Biochemist: The target is a bacterial RidA/YER057c/UK114 superfamily protein: MRTDRYLKSKAVIAAIIAGFAALQAVPKGHAVTPASAEKTSATETRHIMLPERKDTLPFSDGVLVGNTLYLAGKLGVDPATGKAPADVEQEIRLVLDAVKKTLAAAEMTMDDLVSVQVFCPDLSLYEKFNEVYRTYFTRNFPARAFIGSGPLLRNGRFEVQGIAVRR

The starting minibinder is: SISEEEREEILELLEDYEELLDEVDKLLDSIDESIRSARRDGDPRAKGFVALYNAASDARADTIDEYDDVAAKL

A model of the two together, with the target as the first chain:
Amino acid sequence: MRTDRYLKSKAVIAAIIAGFAALQAVPKGHAVTPASAEKTSATETRHIMLPERKDTLPFSDGVLVGNTLYLAGKLGVDPATGKAPADVEQEIRLVLDAVKKTLAAAEMTMDDLVSVQVFCPDLSLYEKFNEVYRTYFTRNFPARAFIGSGPLLRNGRFEVQGIAVRR
Amino acid sequence: SISEEEREEILELLEDYEELLDEVDKLLDSIDESIRSARRDGDPRAKGFVALYNAASDARADTIDEYDDVAAKL
């Protein structure tokens, strides 16, 4: 049986397939040379600040050193309240989406993560976190520590930090 | 409880979702290869391929949630 929800998901995937085919047909760009990219990758340090950041807090969202991205810890906050939402699954998605957004700013994906640390005040949430977390990876999982912590800022139940490497 | 007819309809829908998830997994494999090739070649399409990868990954996650919601009716 096919439902409206199923048909919408199928249409989204078909649109992505079409967009991918269209992008593959675009002539390769000429604005960036391999020499320029290679000169900056091994020794350059780039501080990444997401454009929606308006604060003066003393950390970058990420620091790219050559091919290695060091991610700041992220909390899963509801932008309407500035605090973690009551729903745990919603919070987990917010924190992992924030990590994914920082990776994308470095032209990376969740599948480029090699190390992850999860800080969590209530370890009974471990299985619920894993249930959502596994859906963010389509390849191998990164190395990970899941650490019992003290209270987190903004009523957070999870703070996620990581390291990614360009493949 | 659900009827046998309802159970069979749910199982058929789960099979449809499984096929869709297989399709998106193959799509992700193809986009990933394009990202790797674009990075290697200094190809500015790399940003576009990453955006498509993230869109496909989001769609995959949504589809898994839908699958799980349907499976929970059993």
């Amino acid at each position: 049986m096919r439902t409206d929800r199923y048909l919408k998901s199928k249409a989204v995937i078909a649109a992505i397939i079409a967009g991918f085919a269209a992008l593959q047909a675009v002539p390769k760009g000429h604005a960036v040379t391999p020499a320029s990219a290679e000169k900056t990758s091994a020794t350059e340090t780039r501080h990444i600040m997401l454009p929606e950041r308006k604060d003066t807090l003393p950390f970058s969202d990420g620091v790219l050193v050559g091919n290695t991205l060091y991610l700041a810890g992220k909390l899963g906050v509801d932008p309407a309240t500035g605090k973690a939402p009551a729903d745990v699954e919603q919070e987990i998605r917010l924190v992992l989406d924030a990590v994914k957004k920082t990776l994308a700013a470095a032209e990376m994906t969740m599948d480029d993560l090699v190390s992850v640390q999860v800080f969590c005040p209530d370890l009974s949430l471990y299985e619920k976190f894993n249930e959502v977390y596994r859906t963010y990876f389509t390849r191998n999982f990164p190395a990970r520590a899941f650490i019992g912590s003290g209270p987190l800022l903004r009523n957070g139940r999870f703070e996620v930090q990581g390291i990614a490497v360009r493949r | 409880s659900i009827s046998e007819e309802e159970r069979e309809e749910i199982l058929e829908l789960l099979e449809d979702y499984e096929e869709l998830l297989d399709e998106v997994d193959k799509l992700l494999d193809s986009i990933d290869e394009s990202i790797r090739s674009a990075r290697r070649d200094g190809d500015p399409r790399a940003k576009g391929f990453v955006a498509l990868y993230n869109a496909a990954s989001d769609a995959r996650a949504d589809t898994i949630d839908e699958y799980d919601d349907v499976a929970a009716k059993l």

Where do they meet?

Structural biologist: The binder's two helices lie against the target's largely hydrophobic N-terminal helix and a more polar surface including target Lys100, Glu107, Thr138 and Arg167. All structures and binding effects here are computed, with nothing measured.

Biochemist: What does alanine in place of Val70 do?

Structural biologist: Predicted affinity is essentially unchanged. Neither side chain at this second-helix position keeps a target contact. The starting sequence remains the working design.

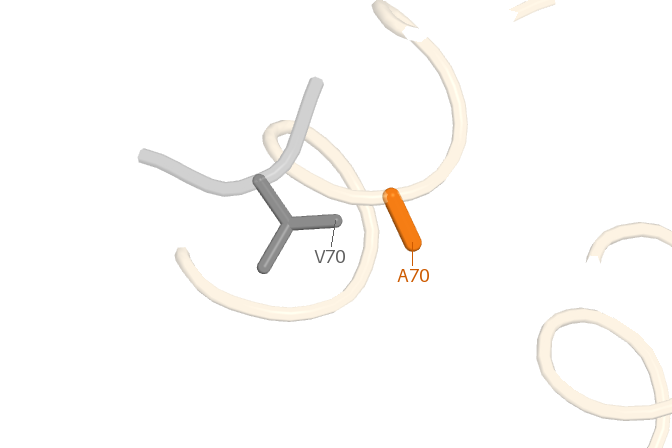
Alanine in place of Val70, old side chain gray and new orange, with no target residue (blue elsewhere) near enough to draw. Throughout, dashed lines are the polar contacts of just the one model drawn; the text follows the consensus of the predictions, so the two can differ.

Biochemist: And valine in place of Ile31, glutamate in place of Arg45 and methionine in place of Leu52?

Structural biologist: This mutant is level by the score. Binder positions 31 and 52, on different helices, stay hydrophobic and keep touching target Phe20. Position 45, opening the second helix, loses its hydrogen bonds to the backbone of target Leu23, Gln24 and Val26. These may be dispensable, or new packing elsewhere may compensate.

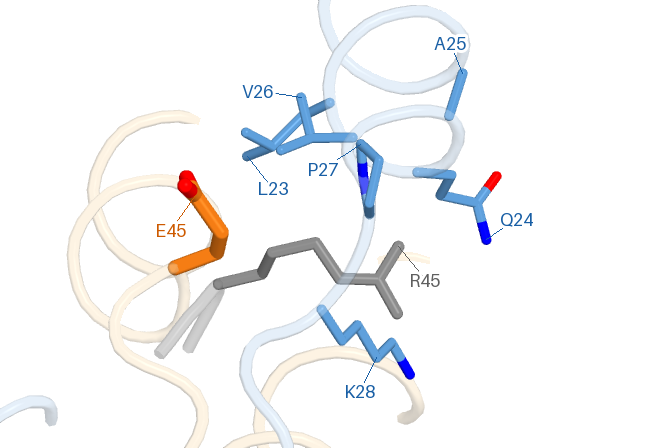
Glutamate in place of Arg45, beside target Leu23 through Lys28.

Biochemist: What about phenylalanine in place of both Glu12 and Val24, with methionine in place of Ser34?

Structural biologist: Affinity is expected to hold steady. On the first helix, Phe24 still meets target Ile13, and Met34 reaches target Gln24 as well as Phe20, but packing against target Met1 is lost.

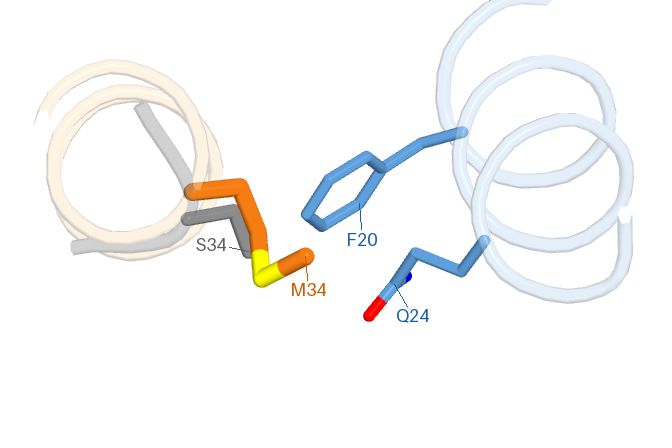
Methionine in place of Ser34, with target Phe20 and Gln24.

Biochemist: Valine in place of Leu27?

Structural biologist: It ties by the score. The shorter first-helix side chain keeps target Ile17 and gives up Ile16, apparently at little cost. The working design is still the original.

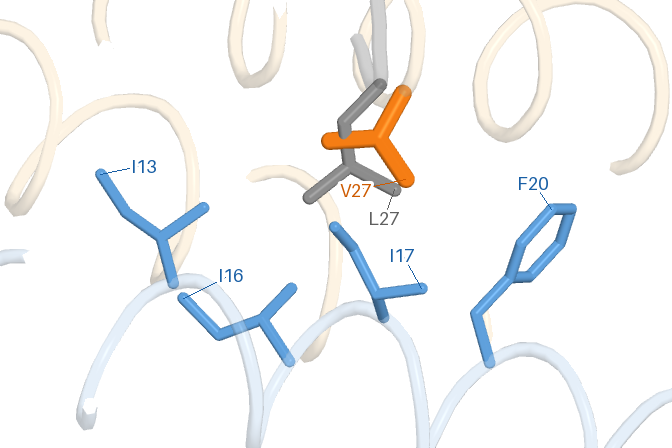
Valine in place of Leu27, near target Ile13, Ile16, Ile17 and Phe20.

Biochemist: Phenylalanine in place of Asn54?

Structural biologist: That is expected to enhance affinity. From the second helix, asparagine touches only target Lys100, whereas phenylalanine also reaches Ala104 and Thr109. The ring probably covers their methyl groups and the lysine's hydrocarbon stem, nonpolar surface that even polar residues can offer. This mutant becomes the working design.

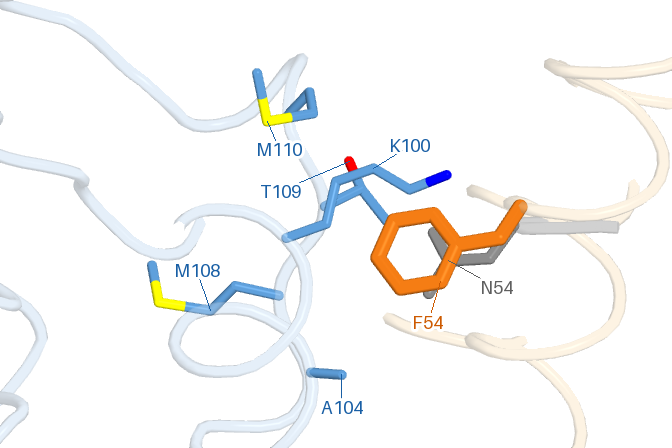
Phenylalanine in place of Asn54, by target Lys100, Ala104 and Thr109.

Biochemist: Phenylalanine in place of Leu20?

Structural biologist: The mutant is inferior by the score. Either first-helix residue sits against target Tyr6, Ser9, Lys10 and Ile13, but binder Leu13, Asp16 and Tyr17 now lose contacts with that tyrosine. The larger ring may disturb its neighbours' fit.

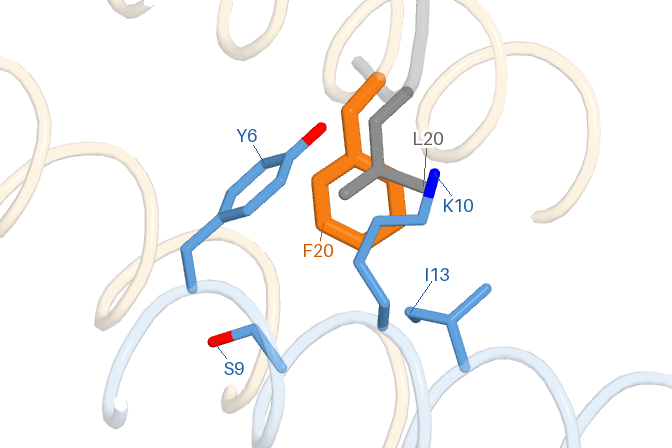
Phenylalanine in place of Leu20, among target Tyr6, Ser9, Lys10 and Ile13.

Biochemist: How about leucine in place of both Ile31 and Ala46, with phenylalanine in place of Tyr53?

Structural biologist: They are expected to reduce affinity. The leucines keep the old partners, target Phe20 and Glu107. Without its hydroxyl, second-helix residue 53 loses hydrogen bonds to target Asp111 and Thr138 and rests against Lys100 instead. That is a plausible cause, though the replacement is not isolated.

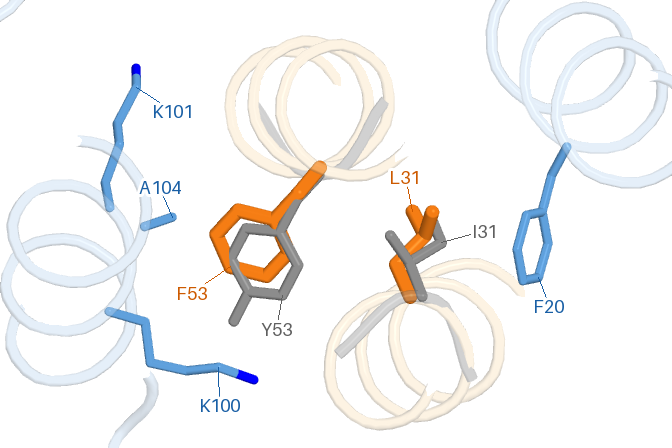
Phenylalanine in place of Tyr53 and leucine in place of Ile31, the old binder overlaid on the new pose, with target Phe20, Lys100 and Ala104.

Biochemist: Serine in place of Phe49?

Structural biologist: By the score, it is inferior. This second-helix ring lies against target Phe20, Leu23 and Gln24, while serine only grazes the first two, probably leaving hydrophobic surface uncovered.

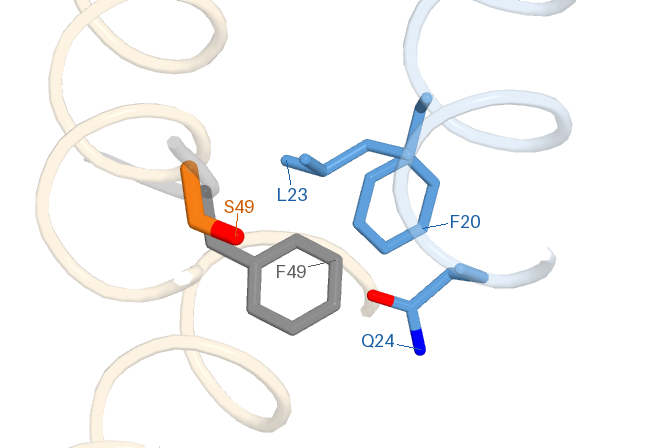
Serine in place of Phe49, facing target Phe20, Leu23 and Gln24.

Biochemist: Serine in place of Asp16, histidine in place of Arg40 and glutamine in place of Asp58?

Structural biologist: The combination is expected to reduce affinity. On the first helix, position 16 still touches target Tyr6, and position 40 has no lasting partner either way. On the second, neutral Gln58 loses the salt bridge to target Lys100, and binder Asp65 loses its bridge to target Arg5. Poorer charge pairing may contribute.

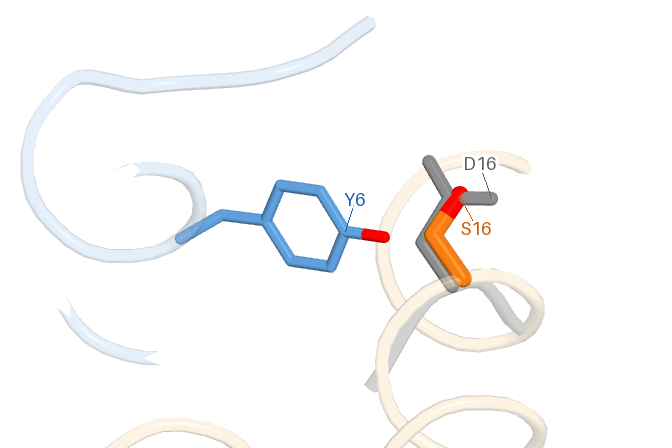
Serine in place of Asp16, beside target Tyr6.

Biochemist: Methionine in place of Leu28?

Structural biologist: That is inferior by the score. Both reach target Thr138 from the first helix, so local contacts don't explain it, although binder Tyr17 and Arg39 lose hydrogen bonds elsewhere.

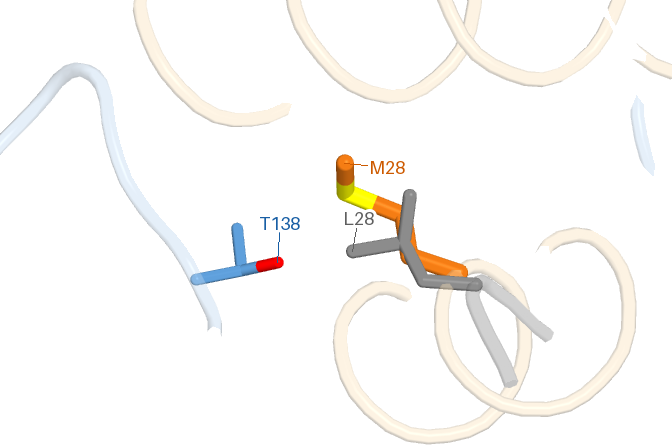
Methionine in place of Leu28, with target Thr138.

Biochemist: Alanine in place of Glu9, arginine in place of Lys47 and serine in place of Asp65?

Structural biologist: This mutant is superior by the score and becomes the working design. First-helix Ala9 gains contact with target Met1, whose backbone now hydrogen-bonds to binder Glu12. Second-helix Arg47 keeps the hydrogen bond to the backbone of target Ala105 and leans on that residue instead of Glu107. Binder Ser65 gives up the salt bridge to target Arg5. The gains may outweigh that loss, but no single replacement can be credited.

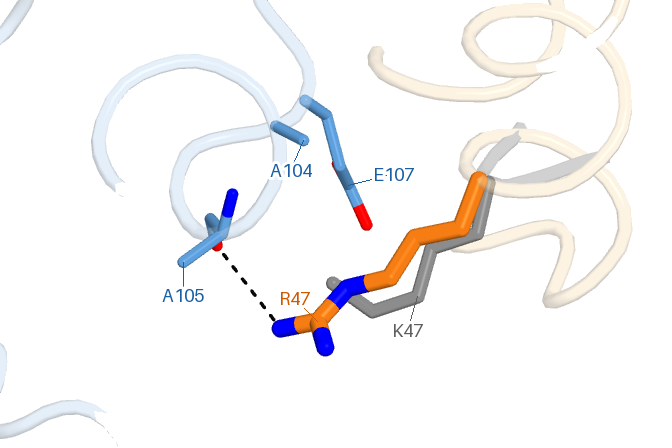
Arginine in place of Lys47, near target Ala104, Ala105 and Glu107.

Biochemist: Glutamine in place of Phe54?

Structural biologist: It is expected to reduce affinity. Like the original asparagine, glutamine reaches target Lys100 but misses Ala104 and Thr109, supporting the idea that this patch prefers a broad nonpolar partner.

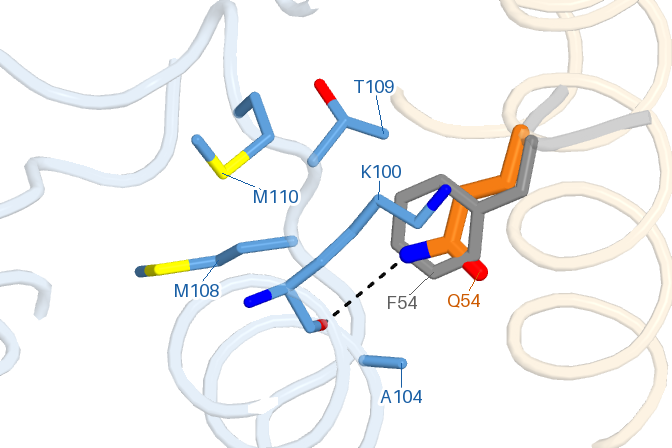
Glutamine in place of Phe54, by target Lys100, Ala104 and Thr109.

Biochemist: What of valine in place of Leu13, aspartate in place of Arg39 and histidine in place of Glu66?

Structural biologist: The mutant is far inferior by the score, and the binder shifts on the target. On the first helix, the shorter Val13 loses target Met1 and Tyr6. Asp39 loses backbone hydrogen bonds with target Glu107 and Arg167, merely brushing target Lys54 through Thr56. Second-helix His66 keeps its hydrogen bond to target Ser9 but forms no salt bridge with Arg5. Any of these losses could matter.

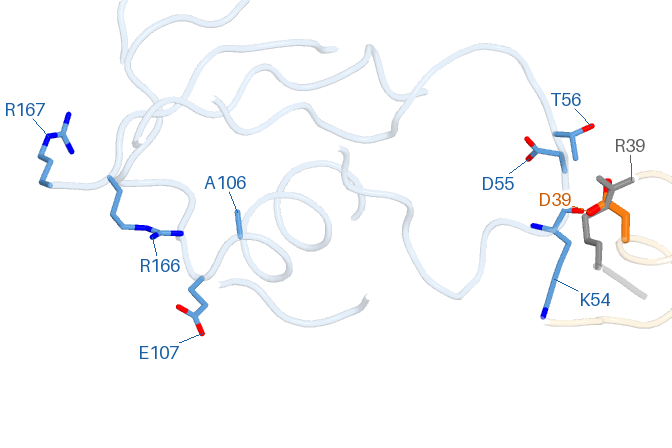
Aspartate in place of Arg39, with target Lys54 through Thr56, Glu107, Arg166 and Arg167.

Biochemist: Alanine in place of Arg36, lysine in place of Arg45 and glycine in place of Ala46?

Structural biologist: Together they are expected to reduce affinity. First-helix Ala36 removes a like charge beside target Arg167, but also most of the packing there. Binder Lys45 hydrogen-bonds only to target Val26, and binder Gly46 scarcely reaches target Glu107. Since the earlier Glu45 mutant holds level without those hydrogen bonds, lost packing or a glycine-loosened helix may matter more.

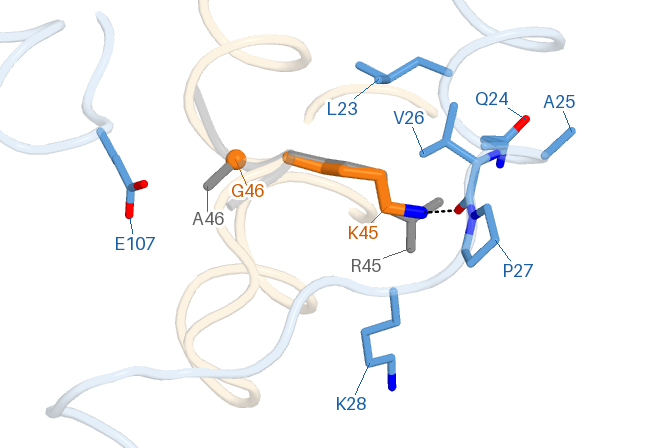
Lysine in place of Arg45 and glycine in place of Ala46, with target Leu23 through Lys28 and Glu107.

Biochemist: Leucine in place of Tyr17, tyrosine in place of Leu20 and isoleucine in place of Ser57?

Structural biologist: These are expected to reduce affinity sharply. Binder Leu17 still meets target Tyr6, and second-helix position 57 remains peripheral. Binder Tyr20 adds a hydrogen bond to the backbone of target Ser9, while binder Glu23 loses target Ile17. Crowding at position 20 would match the phenylalanine result, but the contacts don't explain so large a drop.

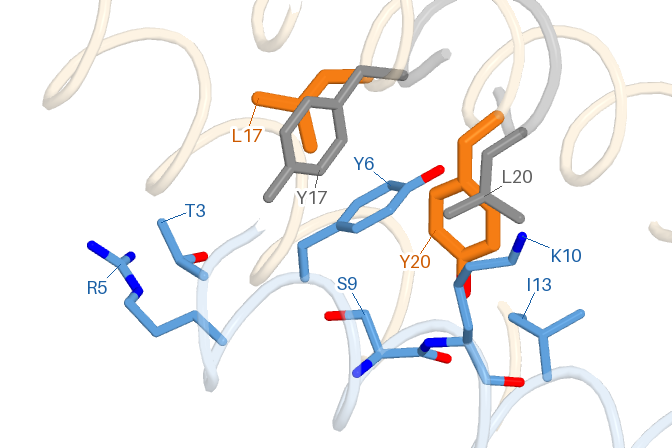
Tyrosine in place of Leu20 and leucine in place of Tyr17, near target Tyr6, Ser9, Lys10 and Ile13.

Biochemist: Glutamate in place of Asp16, with proline in place of both Ser30 and Phe54?

Structural biologist: By the score, this is greatly inferior. Binder Glu16 loses the salt bridge to target Arg2, and binder Pro54 retains only target Thr109. Binder Pro30 still touches target Phe20, but proline lacks the backbone hydrogen that helices rely on, so both helices may suffer.

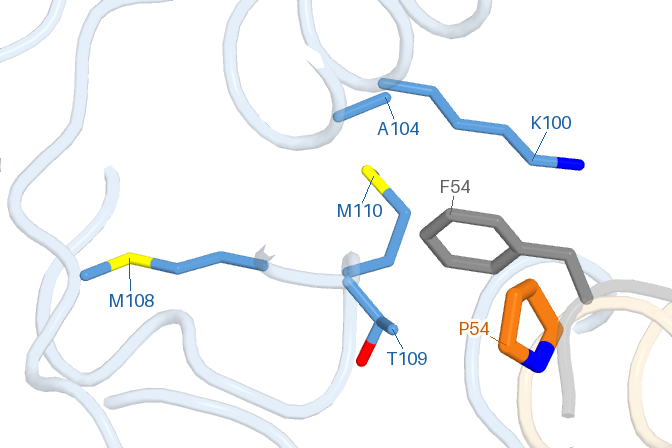
Proline in place of Phe54, by target Lys100, Ala104 and Thr109.

Biochemist: Which design comes out best?

Structural biologist: The working design carrying Ala9, Arg47, Phe54 and Ser65, superior to the start by the score and with a confidently predicted interface: SISEEEREAILELLEDYEELLDEVDKLLDSIDESIRSARRDGDPRARGFVALYFAASDARADTISEYDDVAAKL

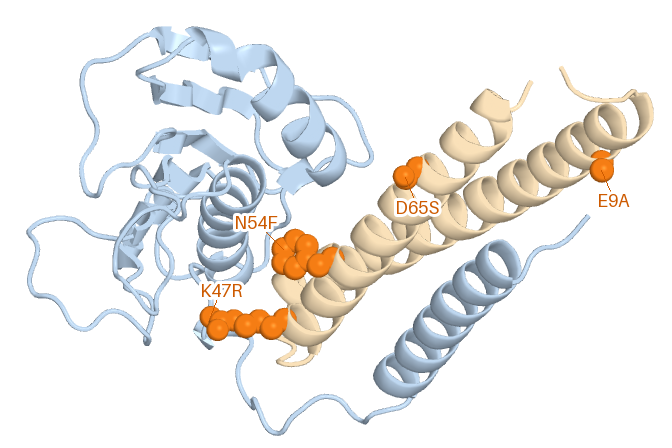
The final complex, target pale blue and binder pale orange, with side chains that differ from the start as orange spheres.

Biochemist: So what does this target want from a binder?

Structural biologist: The predictions favor hydrophobic side chains sized to each patch. The clearest cases are binder Phe54 across target Lys100, Ala104 and Thr109, binder Phe49 against target Phe20 and Leu23, and binder Leu20 between target Tyr6 and Ile13. Leucine is also preferred to methionine at binder position 28.

Less certainly, because the replacements come in groups, they favor the binder's hydrogen-bonding Tyr53 and Arg39, its packing through Leu13, acidic residues facing target Arg2, Arg5 and Lys100, and binder Ala9, Arg47 and Ser65 together. In the binder, they argue against aromatic rings at position 20, small or polar residues at 49 and 54, and probably proline or glycine within the helices.